# A nanobody against a bacterial ribonuclease inhibitor

Our target is a ribonuclease inhibitor from Pseudomonadota. The site we are looking at centers on a helix carrying both hydrophobic and polar side chains, together with the loop that leads into it.

Here is the target: MTKTLTLEGARIRDIASFYAEVNRVFMAGENWTLGESLDAFEDMLHGGYGAIAGREPVRLVWKDLEASRSALGAEATAAQLRAKLQRPDLFDVARIGRQLDAVERGEGPTYFDTILHILAGHPNIELVAA

And here is the starting binder, a nanobody: QVQLVETGGGLVQPGGSLRLSCTASGFTFSFIFMNWVRQAPGKGLEWLSRIYTDASRTKYADSVKGRFTISRDNAKNTLYLQMNSLQPDDTAVYFCARENILLSGGLDALVSWGQGTQVTVSS

Predicted starting complex, target first:
């Protein structure tokens, strides 16, 4: 029996609510909260904690996936990059600025694109659009 | 195992058209940015076009913009390049490639390649 996990795409309106949904679905059995970063998301998918045990087969159903693609699209991505530009003590602002320019031209990867790329690296997880 | 297989090359007269196909397997095709690259005789690699996971988003090199169209059919795991108004300068081996978007852009981000298909534009 393949484990099924379901993301409710209708709950995902921005990057913060994406991580709220990830925490709801994957981290319910943990006594801590996954940090709001793609590195943390990928780490979780390796199966050392959270709802996925090791490399077990998982069917990840993403309801309303296209709504999530829009919610995590160019606008959300640009907003996050602009926030990072306000913290030159934490981020390489020259690199972030180039990323922002690309996203604003419609040429850079979106946050959603990057989530899909990360999932592609975990073939035990089958994504099902619903 | 990642495999990319290009087909559709051939000999065509100047002004002609060809449609290239690239069939992908061994990875989740719909999650990955896909690209076309070519190598003309005696020259280096030239990036031509990218298509995003949202197939309505595309990018083109200036040398082919307006003449070439990239598209994808995610249900068939197939990438396409429609090439119109071909000229002798378009003679090259054409490759499809998948992109690791976590790497810097350009050719260095292309991490798996097909064997290529020959396109020859000659009278």
């Amino acid at each position: 029996m393949t484990k099924t996990l379901t993301l409710e795409g209708a709950r995902i309106r921005d990057i913060a609510s994406f991580y709220a949904e990830v925490n709801r679905v994957f981290m319910a059995g943990e006594n801590w909260t996954l940090g709001e970063s793609l590195d943390a998301f990928e780490d979780m998918l390796h199966g050392g904690y959270g709802a996925i045990a090791g490399r077990e087969p998982v069917r990840l159903v993403w309801k309303d996936l296209e709504a999530s693609r829009s919610a995590l699209g160019a606008e959300a991505t640009a907003a996050q990059l602009r926030a990072k530009l306000q913290r030159p003590d934490l981020f390489d602002v020259a690199r972030i600025g180039r990323q922002l320019d690309a996203v604003e031209r419609g040429e850079g990867p979106t946050y959603f694109d990057t989530i899909l790329h990360i999932l592609a690296g975990h073939p035990n997880i089958e994504l099902v659009a619903a | 195992q990642v495999q990319l297989v290009e087909t559709g090359g051939g000999l065509v007269q100047p002004g002609g058209s060809l449609r290239l196909s690239c069939t992908a397997s061994g990875f989740t095709f719909s999650f990955i940015f896909m690209n076309w690259v070519r190598q003309a005789p005696g020259k280096g690699l030239e990036w031509l076009s990218r298509i995003y996971t949202d197939a309505s988003r595309t990018k083109y090199a200036d040398s082919v913009k307006g003449r070439f169209t990239i598209s994808r059919d995610n249900a068939k795991n197939t990438l396409y390049l429609q090439m119109n108004s071909l000229q002798p300068d378009d003679t090259a081996v054409y490759f499809c490639a998948r992109e690791n978007i976590l790497l810097s852009g350009g050719l260095d981000a292309l991490v798996s390649w097909g064997q290529g298909t020959q396109v020859t534009v000659s009278s």

Numbering is sequential along each chain and follows no antibody scheme. The structures come from modelling, and every effect on binding is predicted from those interfaces, with nothing measured.

At the start, the binder's CDR1 lays F31 against target L116, L119, A120 and L127. CDR2 gathers around target E107 and D113, and CDR3 meets target H117. We compare each variant with the template, meaning the best design so far.

## Around the target's loop and adjoining helix

We begin in CDR2 with R57->K and K59->H, a pair predicted to bind far worse. In the template, binder R57 forms a salt bridge with target D113, and K59 forms one with target E107. The model cannot place the variant reliably. Lysine has less reach than arginine and histidine is mostly uncharged, so weaker charge pairing is plausible, though we cannot separate the substitutions.

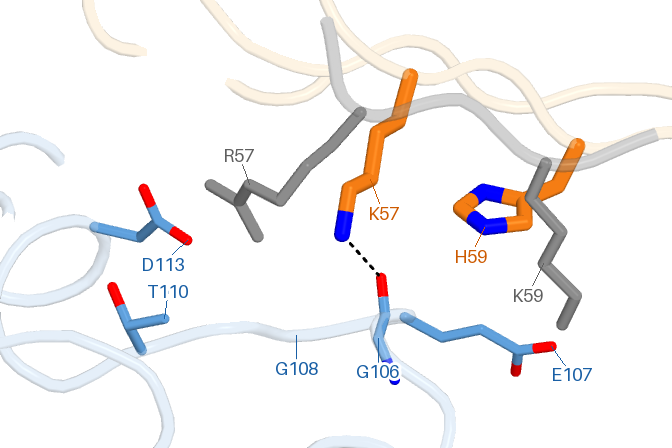
R57->K and K59->H near target E107 and D113, with old side chains in gray, new ones in orange and target residues in blue. Only one of the repeated predictions is pictured each time, with dashes for its possible hydrogen bonds; only those that persist from model to model count as bonds in the text.

In CDR3, I101->P is expected to reduce affinity. The isoleucine rests against target P109, D113, T114 and H117. Proline restricts the backbone and removes its amide hydrogen, which may distort the loop here, but we have no dependable structure to check.

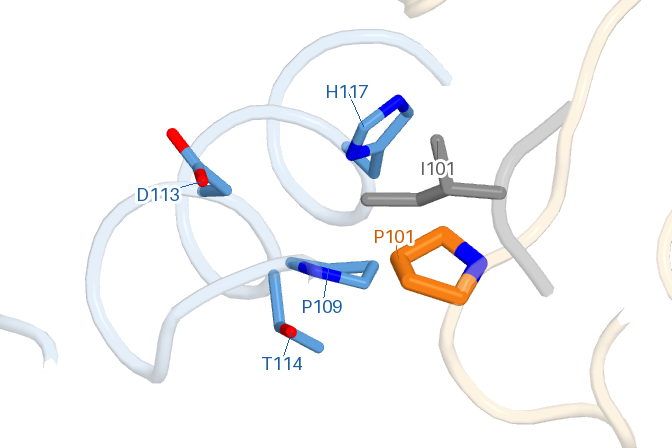
I101->P beside target P109, D113, T114 and H117.

Further along CDR3, we pair L103->G with G105->D, and predicted affinity decreases. Neither original residue touches the target consistently, and the variant's placement is uncertain, so contacts do not explain this result.

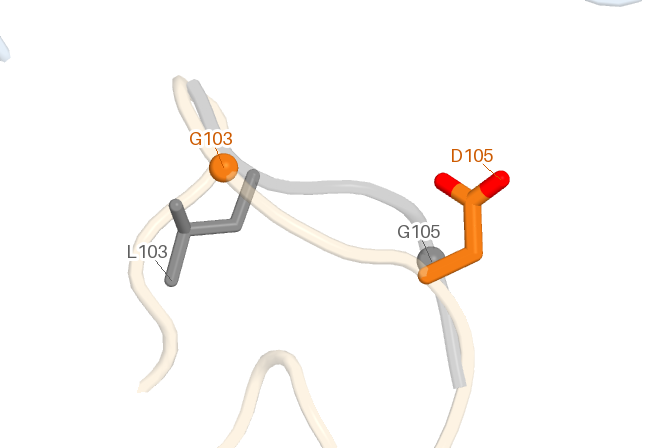
L103->G and G105->D, with no target residue close enough to be drawn.

With I101->F, the nanobody is much less likely to bind, by the model. No convincing complex emerges. We might infer that the space among target P109, D113, T114 and H117 accepts isoleucine but cannot fit a larger, rigid ring.

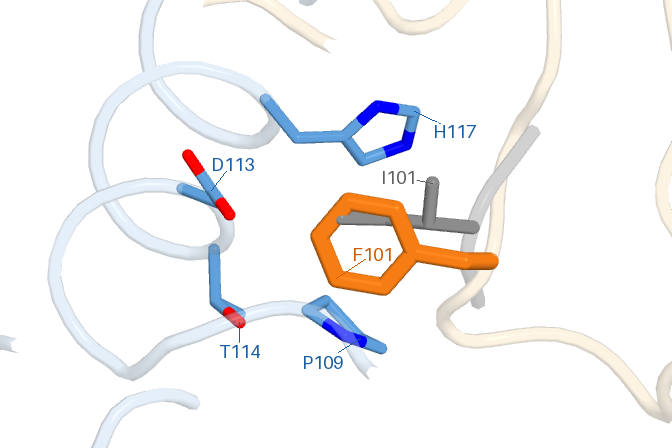
I101->F with target P109, D113, T114 and H117.

The CDR1 substitution F33->Y is expected to reduce affinity sharply. Binder F33 lies against target P109 and D113, and tyrosine adds only a hydroxyl. Perhaps that group finds neither room nor a hydrogen-bond partner, although the variant's geometry is too uncertain to tell.

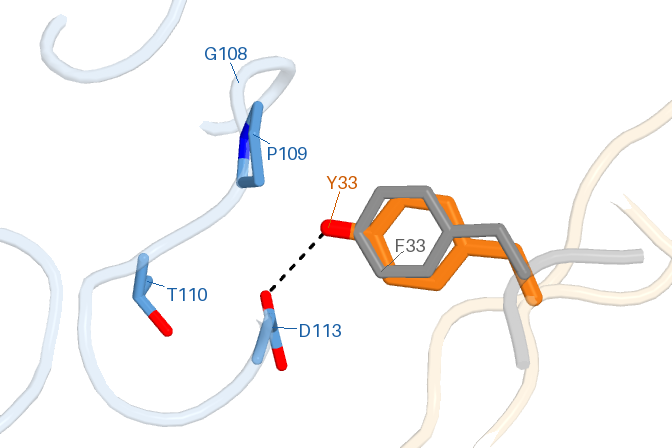
F33->Y near target G108, P109, T110 and D113.

Combining F33->Y with A109->G in CDR3 gives a variant predicted to bind far worse, again without a trustworthy arrangement. Binder A109 has no lasting contact with the target, and a more flexible glycine there evidently does not make up for the tyrosine.

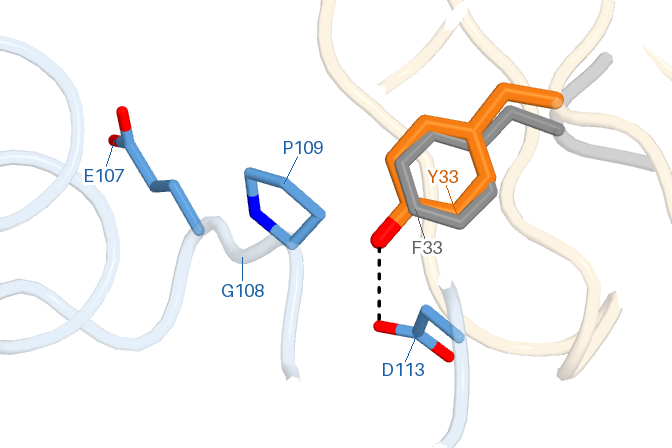
F33->Y in the paired variant, near target E107, G108, P109 and D113.

With S30->E in CDR1, predicted affinity is essentially unchanged. The serine only grazes target L116, and the glutamate finds no regular partner, as we might expect at an exposed rim. Binder R57 gains a hydrogen bond to the backbone of target G108, with no clear benefit. The starting design remains our template.

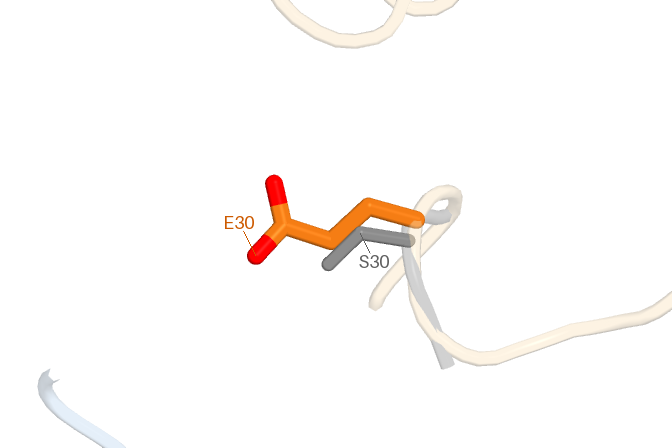
S30->E, with no target residue near enough to appear.

Back in CDR3, I101->A together with S104->G is expected to enhance affinity. Alanine keeps the isoleucine's contacts with target P109, T114 and H117 but gives up D113. Glycine brushes target Q99 and P109, where serine had no consistent contact.

The whole binder also shifts. Its T28 now rests on target A120 and makes a backbone-to-backbone hydrogen bond with it, and its I32 reaches target H117. In exchange, binder T53 loses its hydrogen bonds to target R69 and D113 and its contact with L116. Smaller side chains may let the nanobody settle differently, but neither substitution can take the credit alone. Both enter the template.

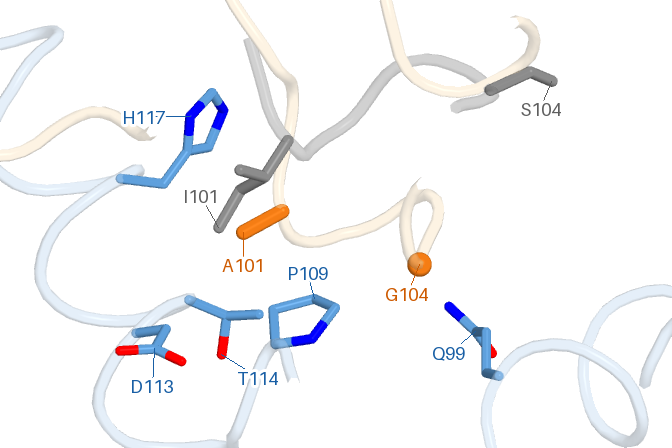
I101->A and S104->G among target Q99, P109, D113, T114 and H117.

## The hydrophobic patch and the middle of CDR3

Next is F31->L in CDR1, and predicted affinity increases. Leucine retains target L116, L119 and A120, although in this structure it falls short of L127, which phenylalanine reaches. A branched aliphatic side chain may simply fit this leucine-rich patch more comfortably than a flat ring. We carry L31 forward.

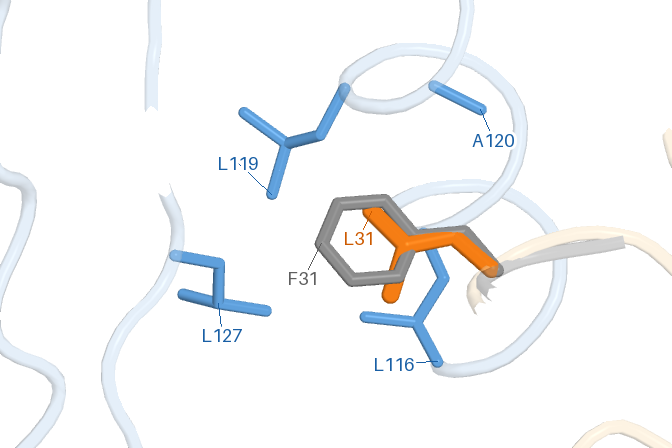
F31->L against target L116, L119, A120 and L127.

At the same position, L31->S makes binding much less likely, by the model. The complex is no longer well defined. Small, polar serine presumably cannot cover the hydrophobic surface of target L116, L119 and A120 as leucine does.

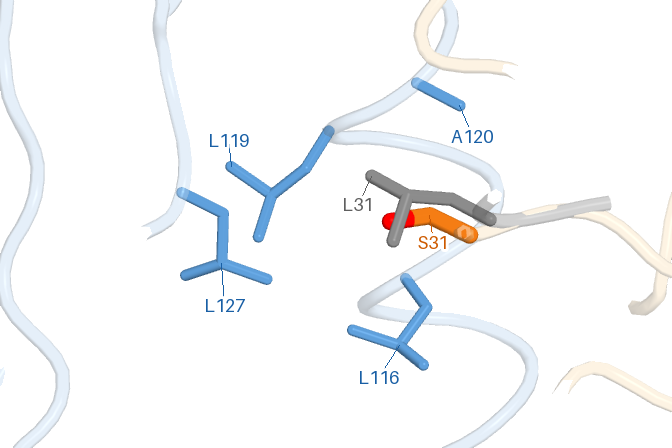
L31->S facing target L116, L119, A120 and L127.

The CDR3 variant G105->P is predicted to bind better. Glycine only skims target P109, whereas proline sits against Q99 and A102 on a neighboring target helix. Its ring supplies nonpolar surface and may also steady the loop. Recall that proline fares differently at binder position 101, so its value seems to depend on the local backbone. P105 joins the template.

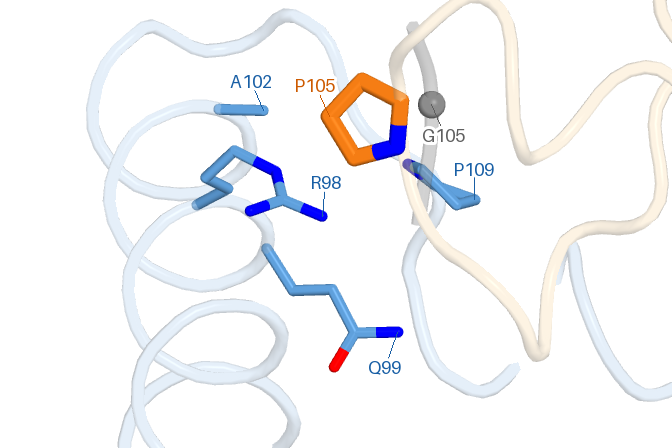
G105->P near target R98, Q99, A102 and P109.

Returning to CDR1, L31->I leaves predicted affinity about where it is. In the current template, leucine reaches target L127 as well as L116, L119 and A120. Isoleucine keeps all but L127, and binder I32 loses its contact with target A120. The patch appears to tolerate either branching pattern, and we keep leucine.

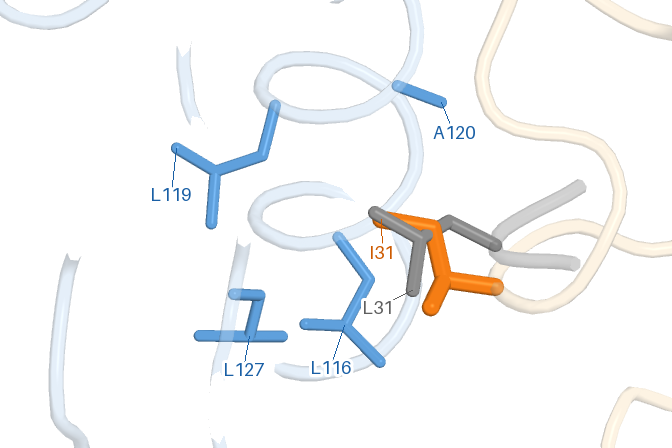
L31->I beside target L116, L119, A120 and L127.

Now take L103->G on its own: predicted affinity decreases steeply. The backbone at this CDR3 position hydrogen-bonds to target R95 both before and after. The losses fall on its neighbors, as binder A101 comes away from target P109 and T114, and binder L102 from target L38. This suggests that L103 helps hold the surrounding loop in shape.

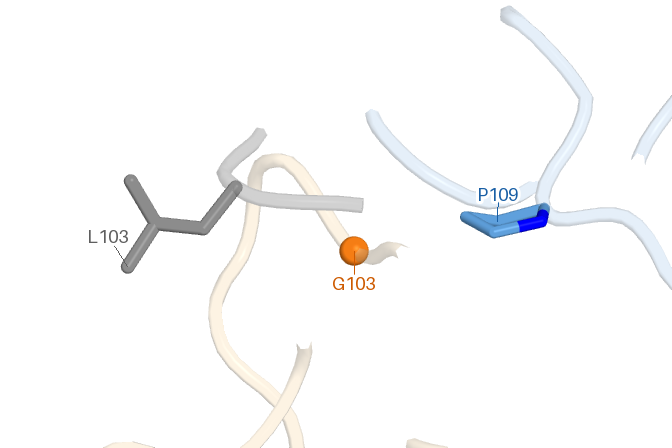
L103->G near target P109, with the old binder laid onto the new pose.

Putting a charge there, L103->D, is expected to reduce affinity greatly. Aspartate forms a salt bridge with target R95 in place of the backbone hydrogen bond. But the binder shifts, its L102 loses target L38 and T114, and its P105 loses target Q99. The new charge pair apparently cannot repay the disturbed packing, so leucine stays.

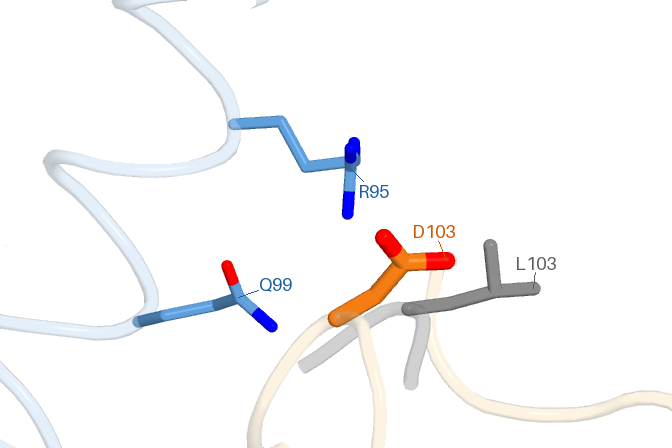
L103->D with target R95 and Q99.

## The flanks of CDR3 and their surroundings

With V111->D, near the base of CDR3, the nanobody is more likely to bind, by the model. Valine has no persistent target contact, while aspartate lightly touches target H117, and binder A101 gains contact with target D113. A polar residue may suit this edge or adjust the loop, though such modest changes explain the result only in part. D111 goes into the template.

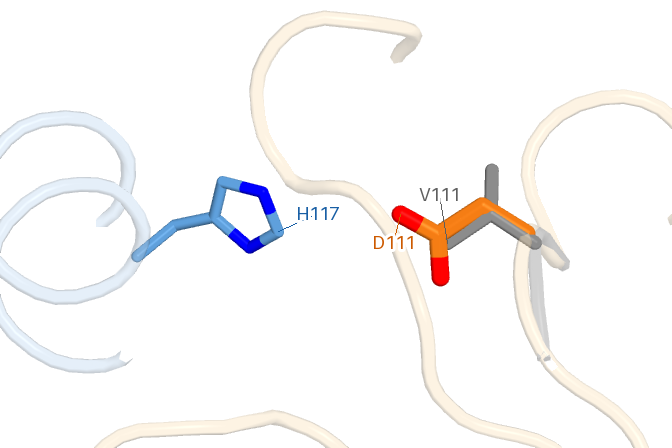
V111->D near target H117.

A variant carrying R57->F in CDR2 and L102->I in CDR3 is predicted to bind much worse. By now, binder R57 hydrogen-bonds to the backbone of target G106. The phenylalanine side chain cannot do that and merely grazes target E107, although binder Y52 picks up a bond to G106. Isoleucine preserves the leucine's backbone hydrogen bond to target Q99 and its contacts with T114, H117 and I118, but misses L38. Either substitution, or both, could be responsible.

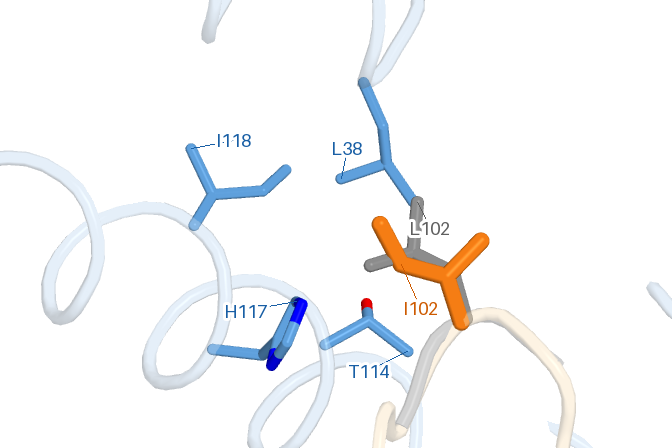
L102->I among target L38, T114, H117 and I118.

Where the binder's CDR3 begins, R98->P brings a large decrease in predicted affinity. The arginine makes only glancing contact with target H117, and the variant has no reliable placement, so direct contacts tell us little. Proline may disrupt the backbone that supports the loop. The template stands.

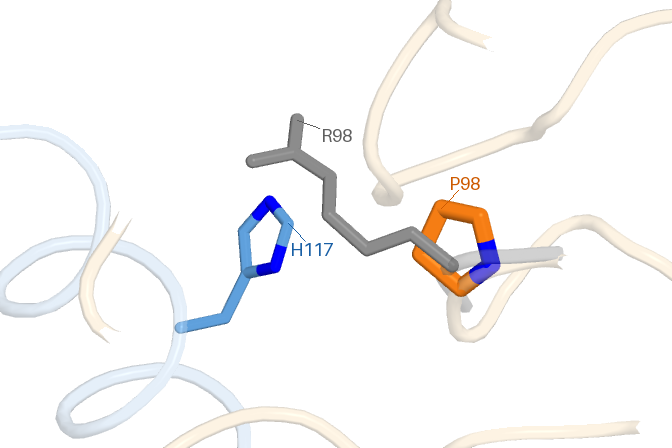
Binder R98->P near target H117, with the variant laid onto the earlier design's pose.

## The interface as a whole

The best design of the series carries F31->L, I101->A, S104->G, G105->P and V111->D. It is predicted to bind far better than the start, and its interface is modelled with confidence.

Its sequence is: QVQLVETGGGLVQPGGSLRLSCTASGFTFSLIFMNWVRQAPGKGLEWLSRIYTDASRTKYADSVKGRFTISRDNAKNTLYLQMNSLQPDDTAVYFCARENALLGPGLDALDSWGQGTQVTVSS

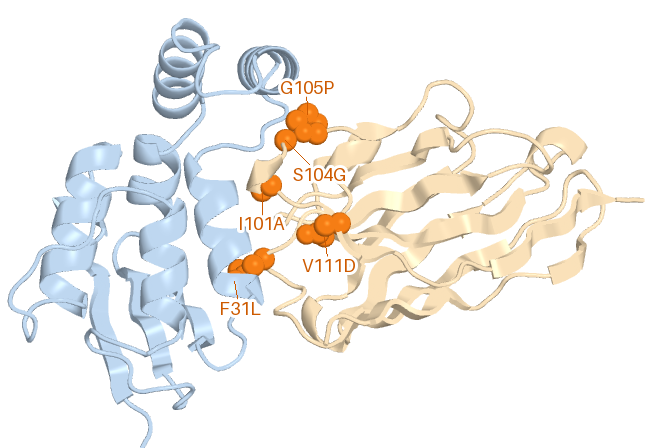
The whole final complex, with the target in pale blue, the binder in pale orange and the side chains that differ from the start as orange spheres.

So what does this target want from a binder? In CDR1, the predictions favor leucine or isoleucine at position 31 for the hydrophobic patch around target L116, L119 and A120, and phenylalanine at 33 against target P109 and D113. In CDR2, they favor keeping the polar contacts with the target's loop: binder R50, Y52 and R57 hydrogen-bond to its backbone, and K59 pairs with target E107.

In CDR3, they favor small residues at 101 and 104, tested as a pair, along with leucines at 102 and 103, proline at 105 and aspartate at 111. Binder N100 hydrogen-bonds to target H117, and binder D108 forms salt bridges with target R95 and R98, though no variant tests either position.

The predictions argue against serine at binder position 31, tyrosine at 33, phenylalanine at 101, proline at 98 or 101, and glycine or aspartate at 103. They favor a well-packed CDR3 over an added salt bridge that comes at the cost of that packing.